Student: The target is a Clp protease from Roseobacteraceae: MPNRLTFATAQWQGETVLTLTGRIAEGDATRFNDYLESLEILPSQVYLNSPGGSVSDALTIGRALRAQSMNTVMSASDICLSACPYILAAGVTRIADPDAMIGVHQHYFGQNTVLPAFVAVEQIQRGQGEVMSYLQEMGVDPLIMQPALMTPSDEIYLLTPVEQSTYRLITNGEPA

The starting design is a 64-residue minibinder: NNGYTQNEAIVFAGRTLFRKAAAKDPEAEARYRYLLERIESTDDFDEAIDALRQLFRALDKVDR

The predicted pose of the binder on its target:
Amino acid sequence: MPNRLTFATAQWQGETVLTLTGRIAEGDATRFNDYLESLEILPSQVYLNSPGGSVSDALTIGRALRAQSMNTVMSASDICLSACPYILAAGVTRIADPDAMIGVHQHYFGQNTVLPAFVAVEQIQRGQGEVMSYLQEMGVDPLIMQPALMTPSDEIYLLTPVEQSTYRLITNGEPA
Amino acid sequence: NNGYTQNEAIVFAGRTLFRKAAAKDPEAEARYRYLLERIESTDDFDEAIDALRQLFRALDKVDR
Repeated sequence: MPNRLTFATAQWQGETVLTLTGRIAEGDATRFNDYLESLEILPSQVYLNSPGGSVSDALTIGRALRAQSMNTVMSASDICLSACPYILAAGVTRIADPDAMIGVHQHYFGQNTVLPAFVAVEQIQRGQGEVMSYLQEMGVDPLIMQPALMTPSDEIYLLTPVEQSTYRLITNGEPA
Repeated sequence: NNGYTQNEAIVFAGRTLFRKAAAKDPEAEARYRYLLERIESTDDFDEAIDALRQLFRALDKVDR
């Protein structure tokens, strides 16, 4: 598995398609912006296949996608777990095959923290506030955070297609 | 390594699906354990996803 995102573009039926594959590593947002700047033809659609990773990088990549009015797409064979749904949320239209696996959970704080518990809790709460604002900005129902916050970091809650639509994570091509 | 590296989220999804399968079908542990073991042991992203998909499809007709 790639330890950091792999970016690729392809031409399909006259459109530039972008793929983001692999773990979202710290620094990947910078790499993503550099990659976009290197392209002669900006992608119109972004296909995602990622187990997640850095939330901060995912939010930054998402804002870059939205700034370019890109759409996000999940193929039947692909996954979008953990931090990946924040990138998915950034598509102007958001499409997922019913067999795509999309999942959420609590963000893991890490076993190597030396922070006092009070400071760690404060940072986690601020992070959740940022995610809530981000989801609303992208047009996703922030209530999607409920199953995420109820799911331990060593588990994944897979969203059903009905839940995906209910939270407005997936638009199914409605409305452009 | 406590299982939180490389394929962490894929492993967590696989464990969750495996627990759901075992709860719905008493024979699911024997039937699907090899998929969970592959997910947990591989460092190949495509192999882990393929095993996860097989486990997901096994549950798809009952619980989506």

How does it sit?

Tutor: Every structure and binding effect here comes from computation, not experiment. In the binder's first helix, Ala9 and Ile10 touch target Pro51, while Phe12, Ala13, Thr16, Leu17 and Arg19 follow the target loop from Ser153 to Leu158. In its third helix, Phe45 and Ile49 meet target Ile79, and Leu52, Arg53 and Phe56 gather around target Met101.

Student: Would lysine in place of binder Phe12, with tryptophan in place of Ala13, help or hurt?

Tutor: Hurt, by prediction. Phe12 lies against target Ser153, Asp154 and Glu155, and Ala13 against target Ile156. The variant cannot be placed reliably; lost aromatic packing or crowding by tryptophan could be responsible.

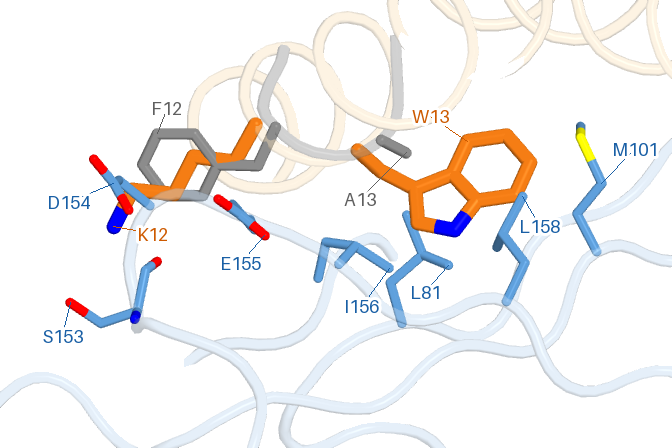
Lysine in place of Phe12 and tryptophan in place of Ala13, overlaid on the earlier pose near target Glu155 and Ile156, with old side chains gray, new ones orange and target residues blue. The close-ups each come from a single predicted structure, whose polar contacts are dashed; only those that persist from model to model count as bonds in the text.

Student: Does glutamate in place of Ile10 bind more tightly than the current lead, still the starting design?

Tutor: No, predicted binding is weaker. Ile10 rests on target Pro51 and Ile79. Glutamate's position is uncertain, but a charge probably suits that nonpolar patch poorly.

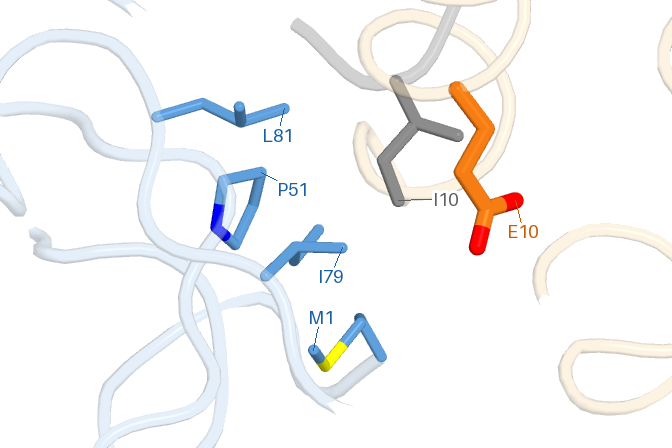
Glutamate in place of Ile10, near target Pro51 and Ile79.

Student: How does glutamate in place of Arg64 rank?

Tutor: About level with the current lead in predicted binding, so it is not kept. Arg64 only grazes target Thr160 and Pro161, perhaps leaving little to lose, though the variant's pose is unresolved.

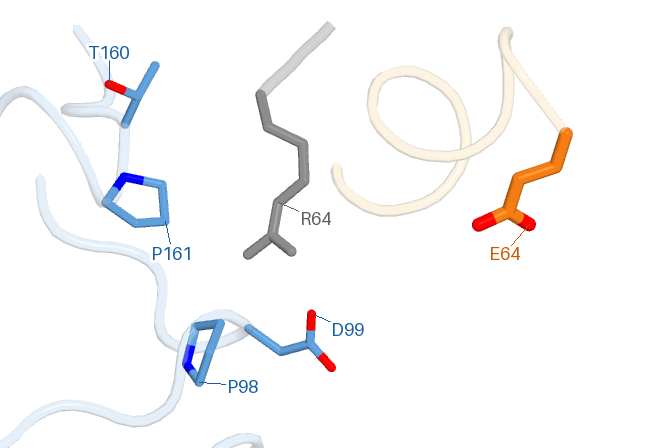
Glutamate in place of Arg64, overlaid on the earlier pose near target Thr160 and Pro161.

Student: How would you categorise methionine in place of Ala9?

Tutor: As affinity-neutral in the model. Alanine touches target Pro51, whereas methionine reaches target His105 and Ile156. The pose shifts and binder Phe12 leaves target Ser153, so gains and losses may cancel. The starting design stays.

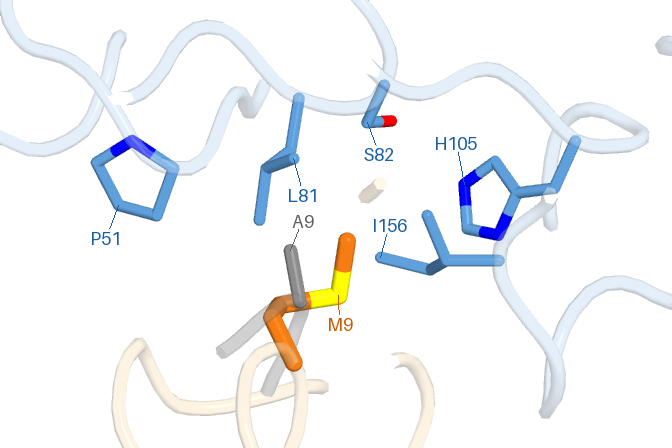
Methionine in place of Ala9, near target Pro51, His105 and Ile156.

Student: Is combining methionine in place of Ala9 with glutamate in place of Arg64 likely to make the binder stickier?

Tutor: No, binding is expected to stay about the same, as with each alone. There is no dependable pose to show new contacts.

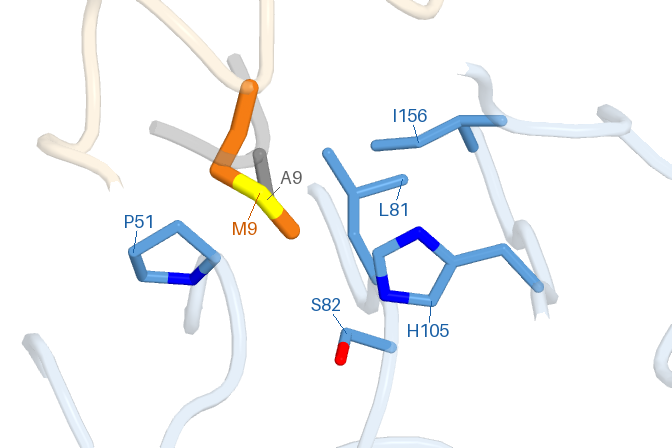
Methionine in place of Ala9 in the paired variant, near target His105 and Ile156.

Student: Could tyrosine in place of Phe45, with isoleucine in place of Phe56, cost some grip?

Tutor: Yes, the modelled grip loosens. Phe45 nestles among target residues including Met1, Pro51 and Ile79, while Phe56 covers target Asp99, Met101 and Leu158. An added hydroxyl or a lost ring might disturb this packing, but the new arrangement is unclear.

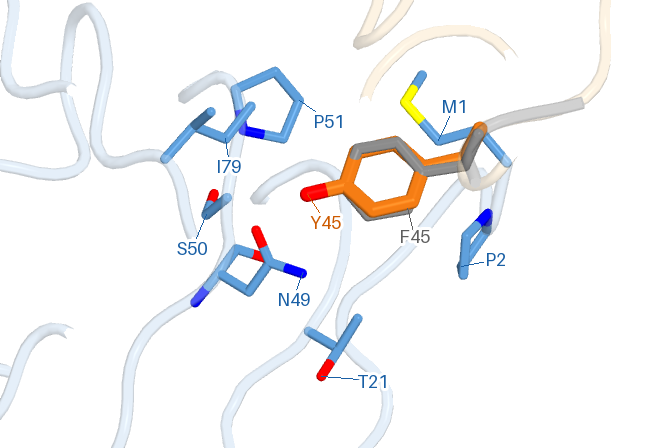
Tyrosine in place of Phe45, overlaid on the earlier pose near target Met1, Pro51 and Ile79.

Student: Would glycine in place of Leu52, with threonine in place of Arg57, help or hurt?

Tutor: It is predicted to hurt. Leu52 leans on target Met101, while Arg57 only brushes target Asp99. Glycine removes packing and tends to destabilise helices, but with two replacements and no trustworthy pose, the cause stays open.

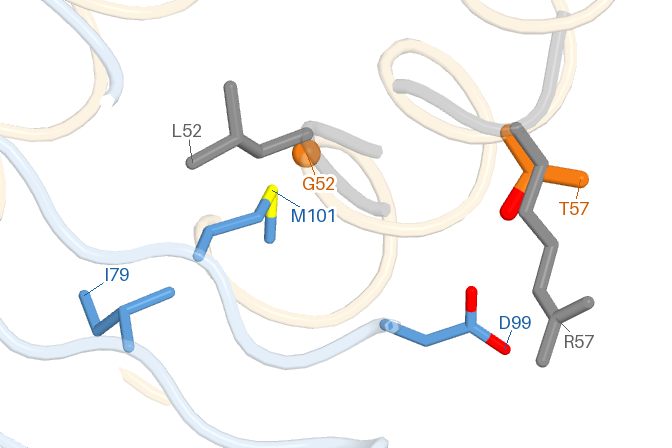
Glycine in place of Leu52 and threonine in place of Arg57, overlaid on the earlier pose near target Asp99 and Met101.

Student: Does methionine in place of Ala9, with tyrosine in place of Phe56, give tighter binding?

Tutor: Yes, computed binding is tighter, and this becomes the current lead. Tyr56 keeps the ring's contacts with target Met101 and Leu158 and adds a hydrogen bond to the target's Leu159 backbone. Met9 again reaches target His105 and Ile156. Since methionine alone is neutral, tyrosine probably brings the gain.

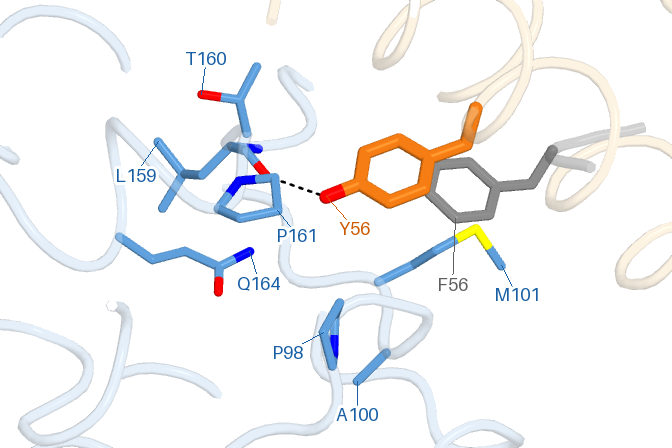
Tyrosine in place of Phe56, near target Met101 and Leu159.

Student: Where does glutamine in place of Gly3 rank?

Tutor: Above the current lead in the predictions, so it is carried forward. Neither residue holds a steady target contact, and binder Lys20 loses its packing against target Tyr157. The contacts do not explain this gain.

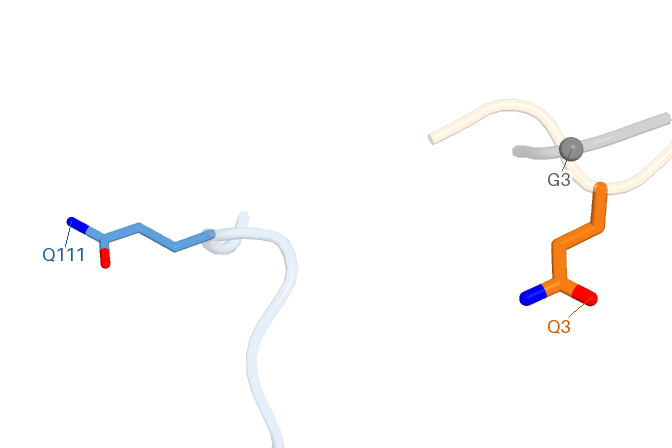
Glutamine in place of Gly3, with target Gln111.

Student: What category fits arginine in place of Lys20 together with tyrosine in place of Leu52?

Tutor: Strongly affinity-reducing, by prediction. Lys20 skims target Tyr157 and Thr160, while Leu52 fits against target Met101 and Leu158. Tyrosine may be too bulky there, but this round yields no reliable pose and cannot separate the replacements.

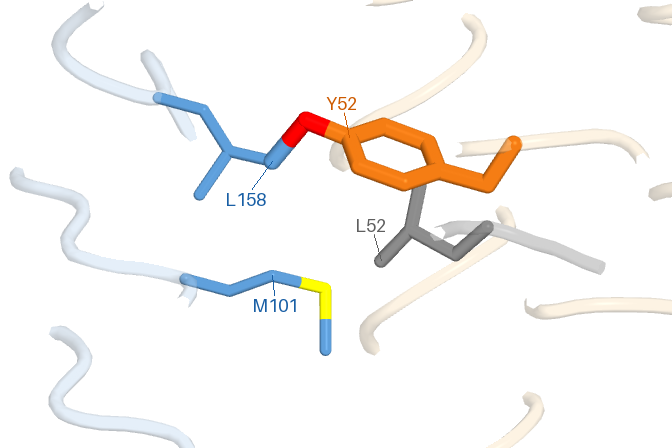
Tyrosine in place of Leu52, near target Met101 and Leu158.

Student: Is arginine in place of Lys20 alone likely to make the binder stickier?

Tutor: Yes, it is predicted to be stickier, and it is kept. Where lysine hardly engages, arginine's broad, charged tip can make several bonds: here it hydrogen-bonds to target Tyr157 and the Leu158 backbone, and forms a salt bridge with target Glu163. That implicates Tyr52 in the previous round's loss.

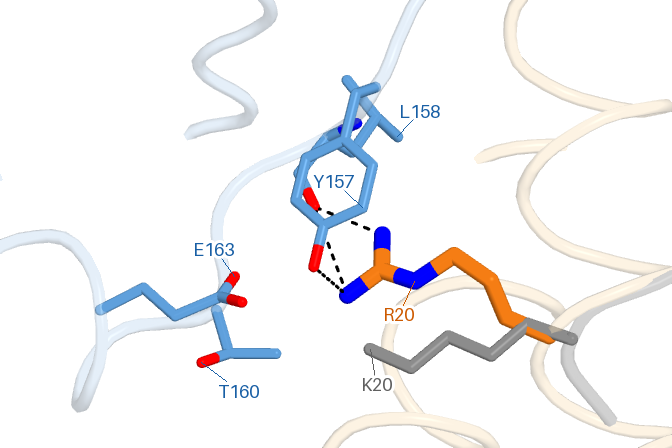
Arginine in place of Lys20, near target Tyr157, Leu158 and Glu163.

Student: Could leucine in place of Tyr56, with arginine in place of Asp60, cost some grip?

Tutor: Yes, the computed grip loosens greatly. Leu56 loses tyrosine's hydrogen bonds to target Leu159 and Gln164 and scarcely reaches target Met101. Arg60 gains a salt bridge with target Asp99 and a hydrogen bond to the Pro98 backbone, which apparently cannot compensate.

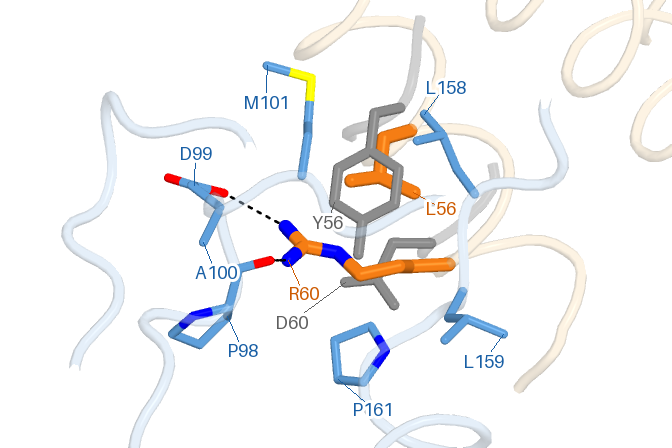
Leucine in place of Tyr56 and arginine in place of Asp60, near target Pro98, Asp99 and Met101.

Student: Would lysine in place of Phe12, with phenylalanine in place of Leu52, help or hurt?

Tutor: Hurt badly, the model says. The pair removes a ring from target Asp154 and Glu155 and enlarges the side chain facing target Met101 and Leu158. Either could matter, and no convincing pose emerges.

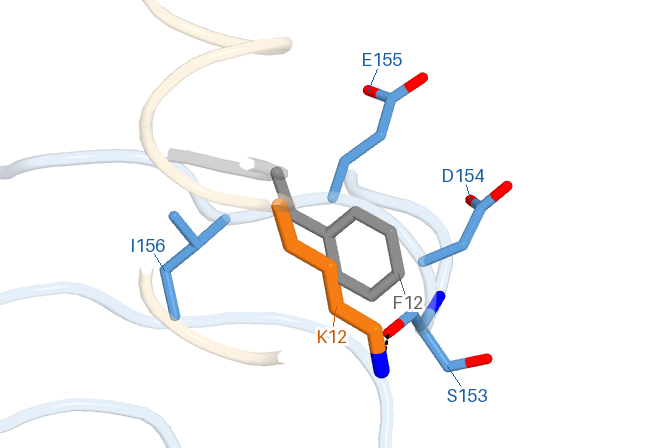
Lysine in place of Phe12, near target Asp154 and Glu155.

Student: Does valine in place of Ile49 tighten binding?

Tutor: Yes, predicted binding tightens, and valine joins the current lead. Isoleucine presses against target Ile79, whereas valine only brushes Ile79 and Met101. Binder Tyr56 also loses its bond to target Gln164, so the contacts leave the improvement unexplained.

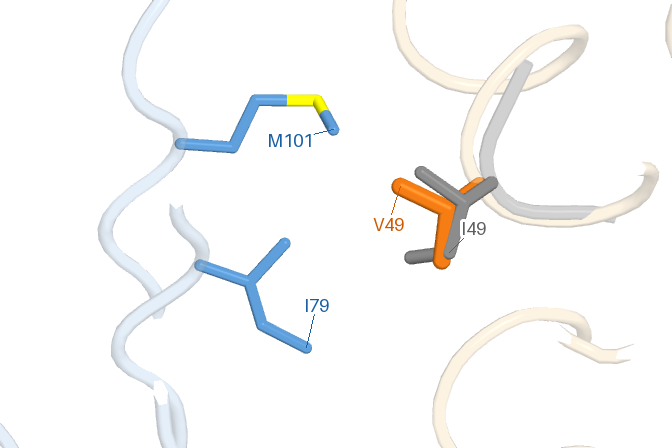
Valine in place of Ile49, near target Ile79 and Met101.

Student: How do valines in place of both Asp60 and Asp63 rank?

Tutor: Above the current lead in computed binding, and both are kept. Neither aspartate has a lasting target contact. Val60 settles against target Thr160 and Pro161, and Val63 grazes Thr160. New packing may help, as may shedding negative charge near an acidic surface.

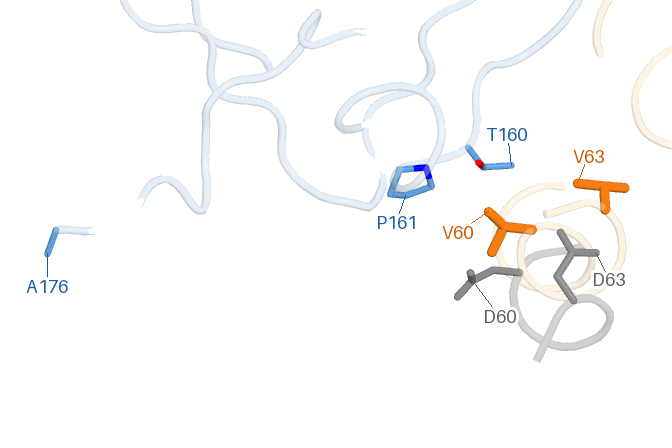
Valines in place of Asp60 and Asp63, near target Thr160 and Pro161.

Student: How would you categorise histidine in place of Phe12 with aspartate in place of Arg57?

Tutor: As sharply affinity-reducing in the model. His12 still touches target Asp154 and Glu155 and adds a hydrogen bond to the Asp154 backbone. Arg57's salt bridge with target Asp99, however, gives way to neighbouring negative charges. Repulsion is plausible, though histidine may contribute too.

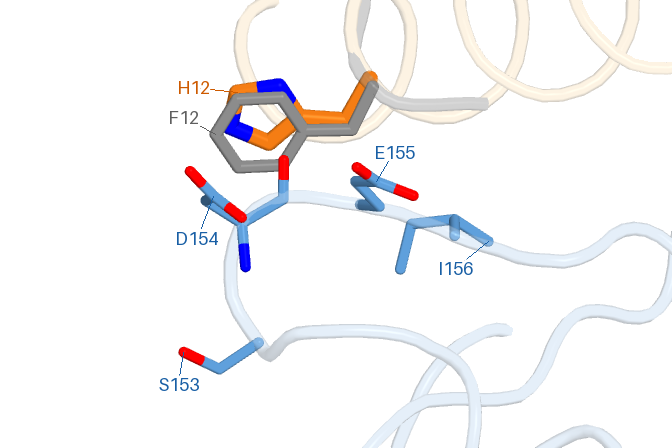
Histidine in place of Phe12, near target Asp154 and Glu155.

Student: Is methionine in place of binder Asn1 likely to add stickiness?

Tutor: No, predicted binding is essentially unchanged, so asparagine stays. Packing and a backbone hydrogen bond at target Tyr108 are traded for packing at target Asn112, seemingly an even exchange.

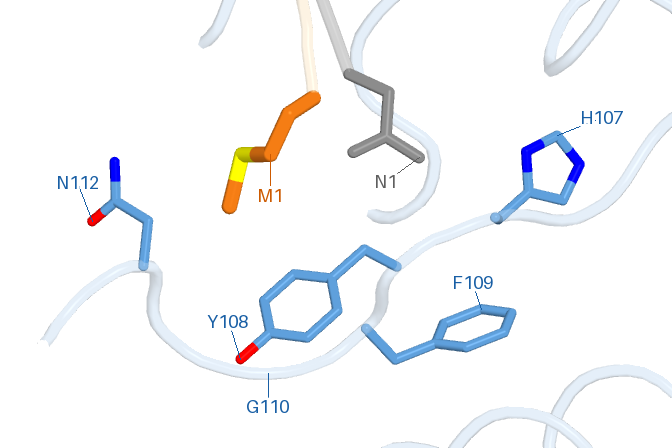
Methionine in place of Asn1, near target Tyr108 and Asn112.

Student: Could arginine in place of Tyr4 cost some grip?

Tutor: Yes, the expected grip loosens. Tyr4 lies against target Asp154, and its backbone hydrogen-bonds to target Arg23. Arginine keeps neither contact, and binder Val60 also leaves target Pro161, which together may explain the loss.

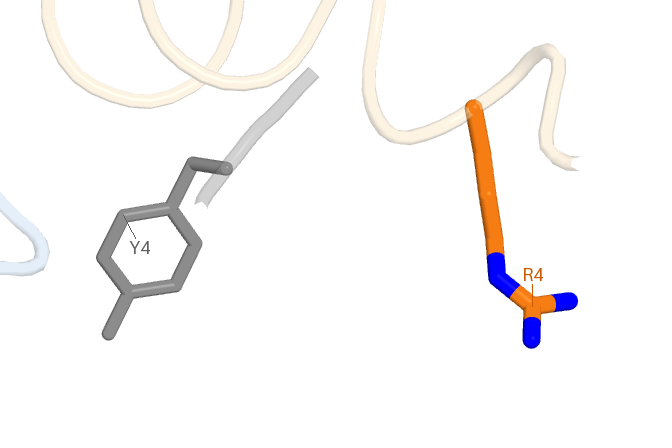
Arginine in place of Tyr4, with the old binder overlaid on the new pose and no target residue close enough to draw.

Student: Which design is best overall?

Tutor: The one carrying Gln3, Met9, Arg20, Val49, Tyr56, Val60 and Val63. It is predicted to bind far better than the start, with a confidently modelled interface: NNQYTQNEMIVFAGRTLFRRAAAKDPEAEARYRYLLERIESTDDFDEAVDALRQLYRALVKVVR

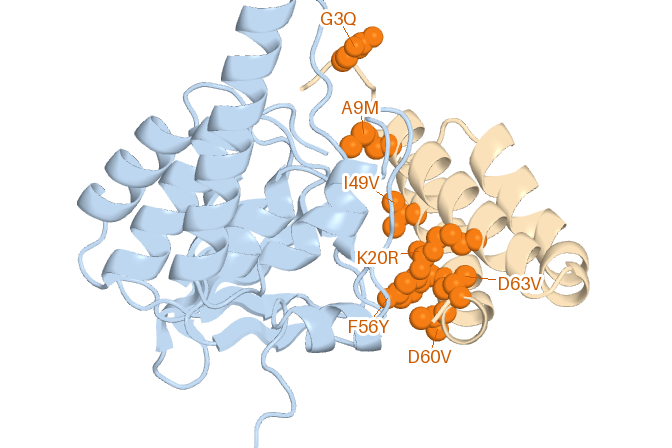
The final complex, with the target pale blue, the binder pale orange and side chains that differ from the start as orange spheres.

Student: What does this target want from a binder?

Tutor: The predictions favor bonds along the target loop from Glu155 to Glu163. Binder Thr16, Arg20 and Tyr56 hydrogen-bond to its backbone, while Arg19 and Arg20 pair with its acids, as Arg57 does with target Asp99. They also favor nonpolar packing from binder Ile10, Leu52 and probably Val60, the smaller valine at 49, and glutamine at 3. Rings appear worth keeping at 4, 12, 45 and 56, though the evidence for the last three comes from paired replacements. They argue against glutamate at 10 and arginine at 4 and, less certainly, against glycine or aromatic bulk at 52 and an acid at 57.